# A nanobody against a Streptomyces antibiotic biosynthesis monooxygenase

Target, antibiotic biosynthesis monooxygenase from Streptomyces: MKVRDGCAEAFERTWRDAAAMTSDYPGALAQTMLRSPDDPLRYTITADWDSRENLAKYQLSEDRKALSATLDQLRESATKSLLDVVAHIGSSTASTTKGTVGT

Starting nanobody, numbered sequentially: EVQLVESGGGTVQPGGSLRLSCEVSGTSGSILSVGWDRQAPGKQRELVATIIGGSFTEYADSVKGRFAISRDKDKNTVYLEMNNLKPEDTAVYYCDVRALSRGRRGASHSWGQGTQVTVSS

Folding the sequences together gives this model.
Amino acid sequence: MKVRDGCAEAFERTWRDAAAMTSDYPGALAQTMLRSPDDPLRYTITADWDSRENLAKYQLSEDRKALSATLDQLRESATKSLLDVVAHIGSSTASTTKGTVGT
Amino acid sequence: EVQLVESGGGTVQPGGSLRLSCEVSGTSGSILSVGWDRQAPGKQRELVATIIGGSFTEYADSVKGRFAISRDKDKNTVYLEMNNLKPEDTAVYYCDVRALSRGRRGASHSWGQGTQVTVSS
Repeated sequence: MKVRDGCAEAFERTWRDAAAMTSDYPGALAQTMLRSPDDPLRYTITADWDSRENLAKYQLSEDRKALSATLDQLRESATKSLLDVVAHIGSSTASTTKGTVGT
Repeated sequence: EVQLVESGGGTVQPGGSLRLSCEVSGTSGSILSVGWDRQAPGKQRELVATIIGGSFTEYADSVKGRFAISRDKDKNTVYLEMNNLKPEDTAVYYCDVRALSRGRRGASHSWGQGTQVTVSS
């Protein structure tokens, strides 16, 4: 997604408000907003759903319609992809040592 | 259900000022945007001013520098200060709200019944 100049704060707040509500929908697993370190107006949003059926029900909802219409006022462009999860590998929730490991 | 009550319309001479108010109640979830539309006789409804995400404001080109939108978070009230009014500003002005419903039945996009603004000598 490319956010309009001057709209980043409103875009993030709008998305955060909607994401909290979306997490109450059946089948919503996780949502993440990412921003490019090299372009502060370029965002990527991922959303994980337990099934295509539950995603489709949300996509037809009035909440999704309101969110899409509102975000469209704040962005220049967006692209969407539907992807199946082939693998997901997480780390422990215990404390991790942060650092860059060189080779 | 969302309820919108507009007030502050009236008749003024060119160059005059008015302040519109919209009281918003009955929202089930977060308000995503609040603003004002207008519809002049024989014309399509157009966006006048909006506050999006609580922080970004946008105005129609025809009103920039003359109109100011604001919101009182404590009262859930939206204001439109209209200055240097012109005859072309004559229209019915509608409060325009988008809000999350938390999956409940109800419109996500709501308008009030409107308030008349007339600018004439």

All structures here come from a model, and every effect on binding is predicted from them rather than measured.

## Polar contacts across the binding loops

Trial 1 changes the binder's Ser30 to Asp and Glu58 to His, and predicted affinity is far lower. Ser30, in CDR1, lies against target Asp17, while Glu58, in CDR2, forms a salt bridge with target Arg4. The variant has no reliable placement. Both charge repulsion and a forfeited salt bridge may contribute.

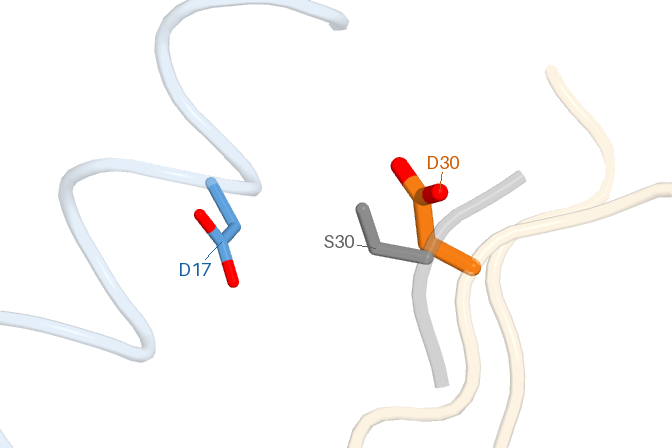
Ser30 (gray) to Asp (orange), beside target Asp17 (blue). Throughout, dashed lines are the polar contacts of just the one model drawn; the description keeps to bonds found in a majority of the models.

Trial 2, Arg98 to Asn, scores below the starting design. This CDR3 arginine rests on target Ala69 and hydrogen-bonds to target Gln73. Asparagine may be too short to do the same, although the variant's position is uncertain.

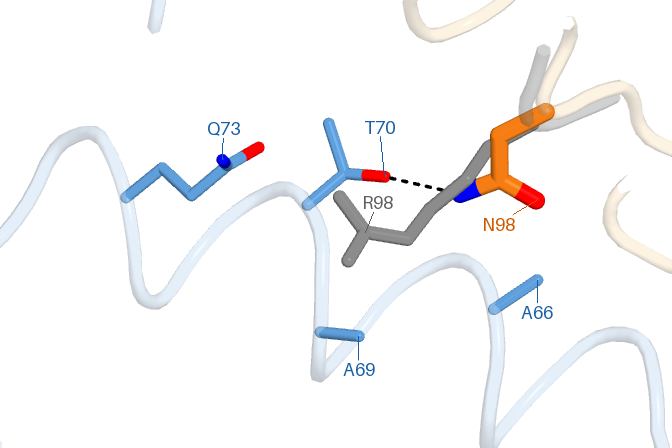
Arg98 to Asn, with target Ala66, Ala69, Thr70 and Gln73.

## CDR3 and the acidic pair Glu62 and Asp63

In trial 3, Arg102 to Gly and Gly106 to Gln have a positive predicted effect and give a new running best. Arg102 packs against target Met21, pairs with Asp24 and bonds through its backbone to Asp63; glycine only grazes Met21 and Asp63. Position 106 hardly meets target Glu62 in either form. Meanwhile, binder Leu100 gains contact with target Asp17, and binder Ser108 with target Ala66. The loop may settle better despite losing a salt bridge, but neither replacement can be credited alone.

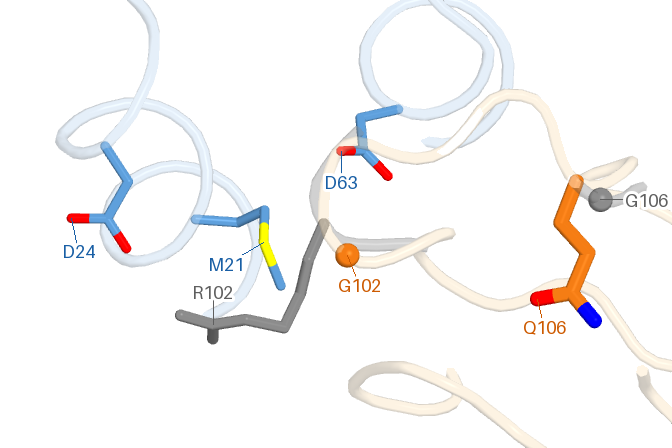
Arg102 to Gly and Gly106 to Gln, with target Met21, Asp24 and Asp63.

Trial 4 takes Ser101 to Tyr and ranks lower than the running best. Serine hydrogen-bonds to target Asp63 through both backbone and side chain, whereas tyrosine keeps only the backbone bond, probably because its ring holds the hydroxyl too far out. Binder Gly103 gains a bond to target Tyr25, but Ser30 and Leu100 both leave target Asp17.

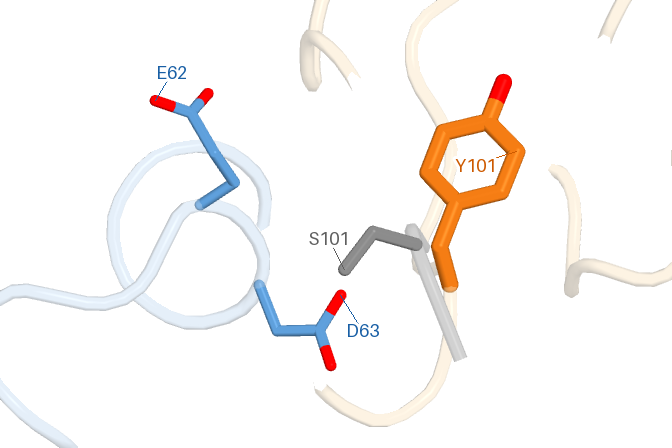
Ser101 to Tyr, beside target Glu62 and Asp63.

Trial 5 combines Gly102 to Ala with Ala107 to Ile and is far inferior by the score. Gly102 only brushes target Met21 and Asp63, as Ala107 does target Glu62. The variant cannot be placed with confidence, and such faint contacts do not explain the loss.

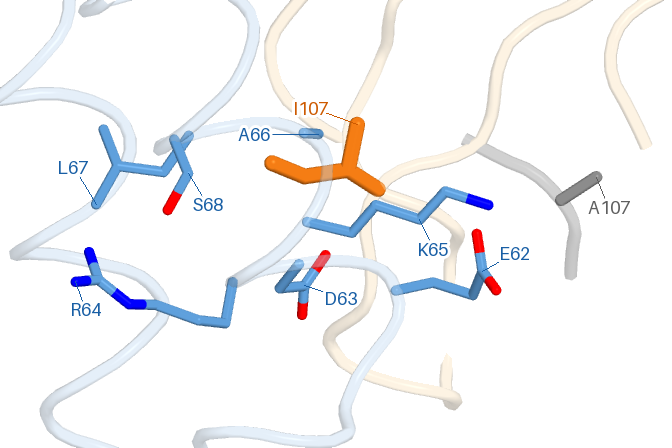
Ala107 to Ile, laid onto the earlier design's pose, with target Glu62 through Ser68.

## The hydrophobic contacts

Trial 6, Phe56 to Tyr and Ser108 to Pro, scores far below the running best. Phe56 sits against target Arg4, Cys7 and Leu74, while Ser108 bonds to target Glu62 through backbone and side chain. No dependable pose emerges. The added hydroxyl may suit that partly nonpolar patch poorly, and proline lacks both of serine's hydrogen-bond donors.

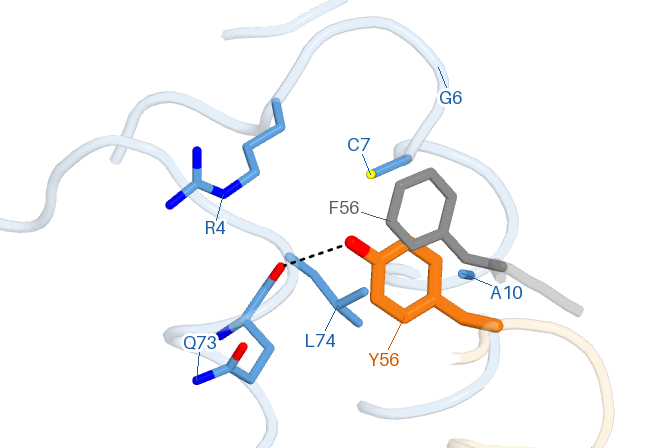
Phe56 to Tyr, among target Arg4, Gly6, Cys7 and Leu74.

With Phe56 to Pro and Leu100 to Glu, trial 7 has a strongly negative predicted effect. Leu100 lies on target Ala18 and Met21, flanked by Asp17 and Asp63. The new contacts are unresolved, but glutamate would plausibly repel both aspartates, and proline removes the ring that covers target Cys7 and Leu74.

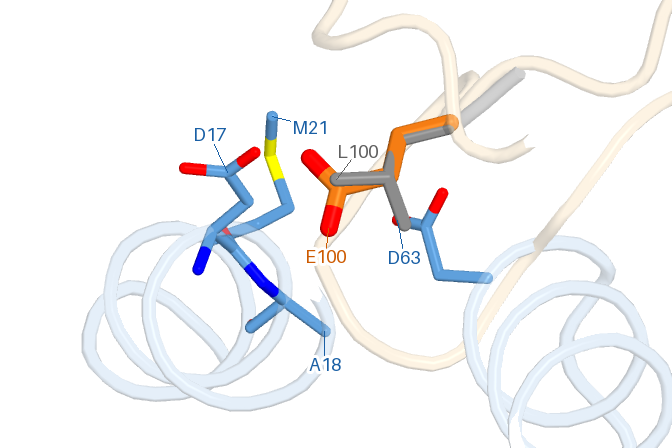
Leu100 to Glu, overlaid on the earlier pose, with target Asp17, Ala18, Met21 and Asp63.

Trial 8 changes only Leu32 to His and ranks far lower. This CDR1 leucine nestles against target Thr14, Ala66 and Thr70, and the variant finds no convincing placement. A polar, flat ring is probably a poor partner for the methyl groups of this helical surface.

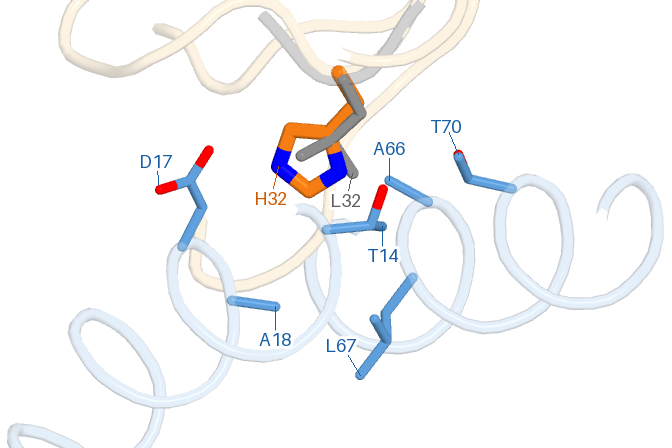
Leu32 to His, overlaid on the earlier pose, with target Thr14, Ala66 and Thr70.

In trial 9, Leu32 to Ile and Arg105 to Asn lower predicted affinity. Isoleucine keeps leucine's partners, while position 105 loses a marginal contact with target Glu62. Binder Gly103 gains a bond to target Tyr25, but Ser30 and Leu100 part from target Asp17, and Arg98 from target Ala66. Either replacement could be shifting how the nanobody sits.

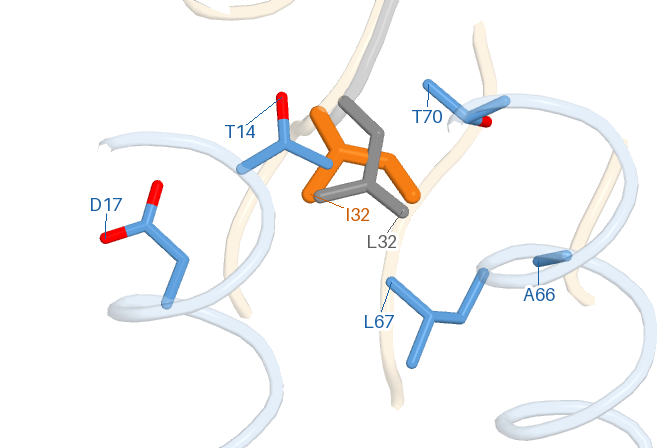
Leu32 to Ile, with target Thr14, Ala66 and Thr70.

## CDR3 and the helix facing CDR2

Trial 10 pairs Arg98 to Lys with Ala99 to Ile and scores far below the running best. Arg98 spans target Ala66 and Ala69 and bonds to Gln73, while Ala99 scarcely reaches target Ala66. The variant's pose is uncertain. Lysine may keep the charge without arginine's geometry, or isoleucine may crowd the loop.

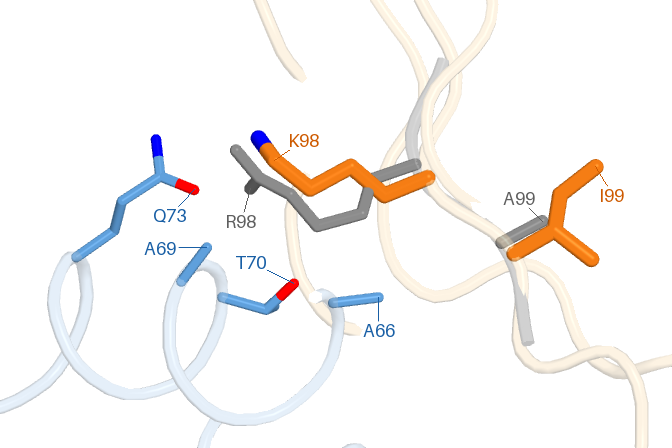
Arg98 to Lys and Ala99 to Ile, with target Ala66, Ala69 and Gln73.

For trial 11, Ser55 to Arg and Gly102 to Met, predicted affinity is much lower. Both original residues make only glancing contacts, Ser55 with target Glu9, Ala10 and Arg13, and no trustworthy pose results. Target Arg13 might repel the new arginine. Bulk alone at 102 is a weak explanation, since the starting design accommodates arginine there.

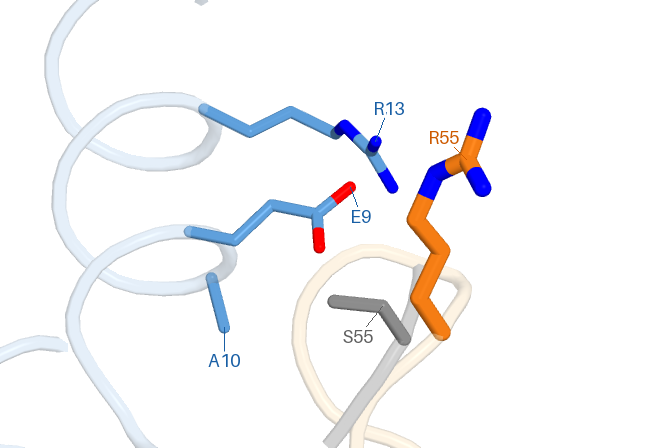
Ser55 to Arg, overlaid on the earlier pose, with target Glu9, Ala10 and Arg13.

Trial 12, Ser101 to Thr, is superior by the score and is carried forward. Threonine preserves the backbone and side-chain bonds to target Asp63. Binder Ser108 gains a bond to the backbone of target Glu62 and loses its packing on Ala66. The extra methyl group may steady the loop while leaving the hydroxyl within reach of Asp63, as tyrosine does not.

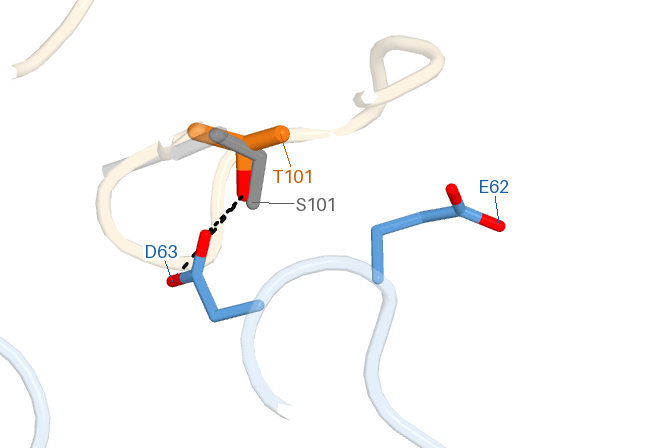
Ser101 to Thr, beside target Glu62 and Asp63.

Trial 13 introduces Ser55 to Gln and Gly103 to Met, and ranks far lower than the new running best. Gln55 now packs against target Glu9, and Met103 against target Tyr25, but the backbone bond from 103 to target Asp63 disappears. Binder Phe56, Arg98 and Leu100 also lose target Arg4, Ala66 and Asp17, respectively. The new packing apparently cannot offset these losses.

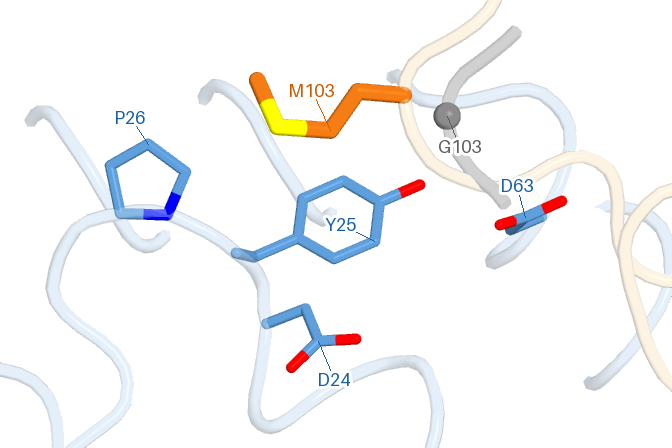
Gly103 to Met, with target Asp24, Tyr25, Pro26 and Asp63.

Trial 14 takes Ser33 to Thr and Ser55 to Val; it scores above the running best, and both replacements are kept. Where the serines hardly meet the target, Thr33 rests on target Thr70 and Val55 on target Glu9, Ala10 and Arg13. Binder Ser108 gives up some contact with target Glu62. Compact, branched side chains seem to fill gaps, though their shares of the gain cannot be separated.

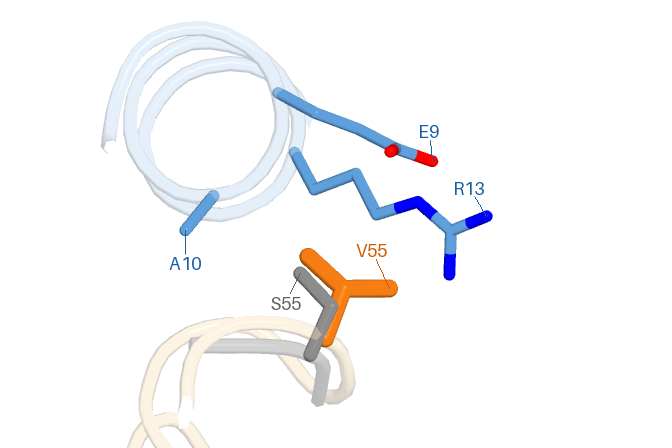
Ser55 to Val, with target Glu9, Ala10 and Arg13.

In trial 15, Gly103 to Leu and Ser108 to Arg have a large negative predicted effect. Like methionine, Leu103 trades the bond to target Asp63 for packing on Tyr25. Arg108 loses serine's bonds to target Glu62 and finds no lasting partner. Binder Thr33 and Leu100 also leave target Thr70 and Asp17, which suggests a disturbance reaching beyond CDR3.

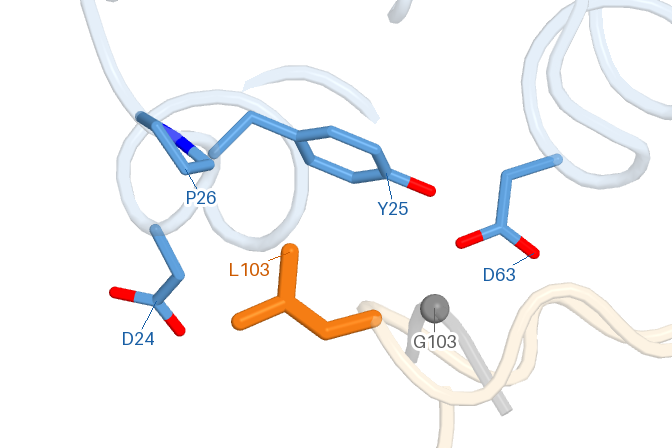
Gly103 to Leu, with target Asp24, Tyr25, Pro26 and Asp63.

Trial 16, Ser30 to Trp and Ser108 to Leu, is far inferior by the score. Position 30 moves from target Asp17 to Met21, and Leu108 lies against target Glu62 and Asp63 without serine's hydrogen bonds. Binder Thr33, Arg98 and Leu100 lose target Thr70, Ala69 and Asp17, respectively. Covering carboxylates with a nonpolar group is probably costly, though tryptophan may also contribute.

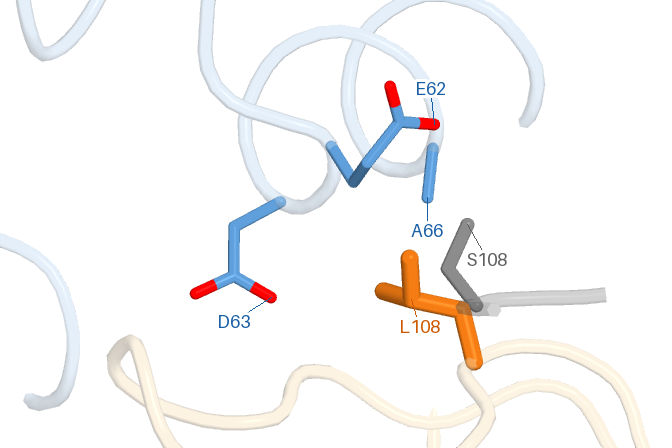
Ser108 to Leu, with target Glu62, Asp63 and Ala66.

## The interface as a whole

The best design overall comes from trial 14 and ranks far higher than the start, with a confidently predicted interface. It carries Ser33 to Thr, Ser55 to Val, Ser101 to Thr, Arg102 to Gly and Gly106 to Gln.

Its sequence: EVQLVESGGGTVQPGGSLRLSCEVSGTSGSILTVGWDRQAPGKQRELVATIIGGVFTEYADSVKGRFAISRDKDKNTVYLEMNNLKPEDTAVYYCDVRALTGGRRQASHSWGQGTQVTVSS

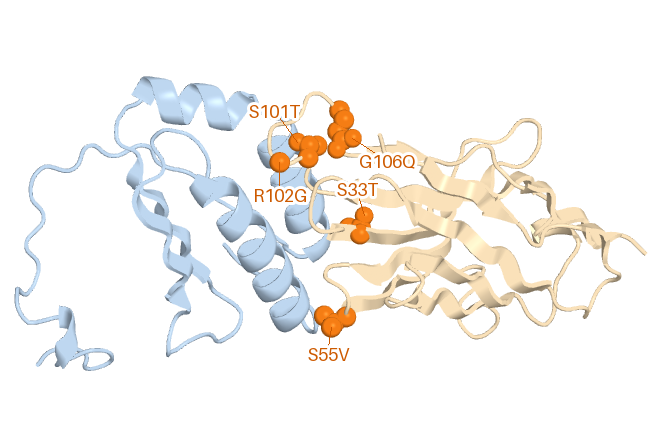
The final complex, with the target pale blue, the binder pale orange and side chains that differ from the start as orange spheres.

The predictions favor a CDR3 that meets the target's acidic pair with small residues and hydrogen bonds: Thr101, Gly102 and Gly103 to target Asp63, and Ser108 to target Glu62. Position 101 gives the clearest evidence, preferring a hydroxyl close to the backbone.

Along the target's helices, they favor nonpolar packing by binder Leu32, Phe56 and Leu100, compact branched residues at 33 and 55, and the long side chain of Arg98. Binder Ile52, never varied, adds packing on target Gln73 and Leu74, and Glu58 retains its salt bridge to target Arg4.

Single replacements argue against histidine at 32, asparagine at 98 and tyrosine at 101. Paired replacements suggest, less directly, avoiding acidic residues at 30 and 100, bulky residues at 103, and anything at 108 that gives up the hydrogen bonds to target Glu62.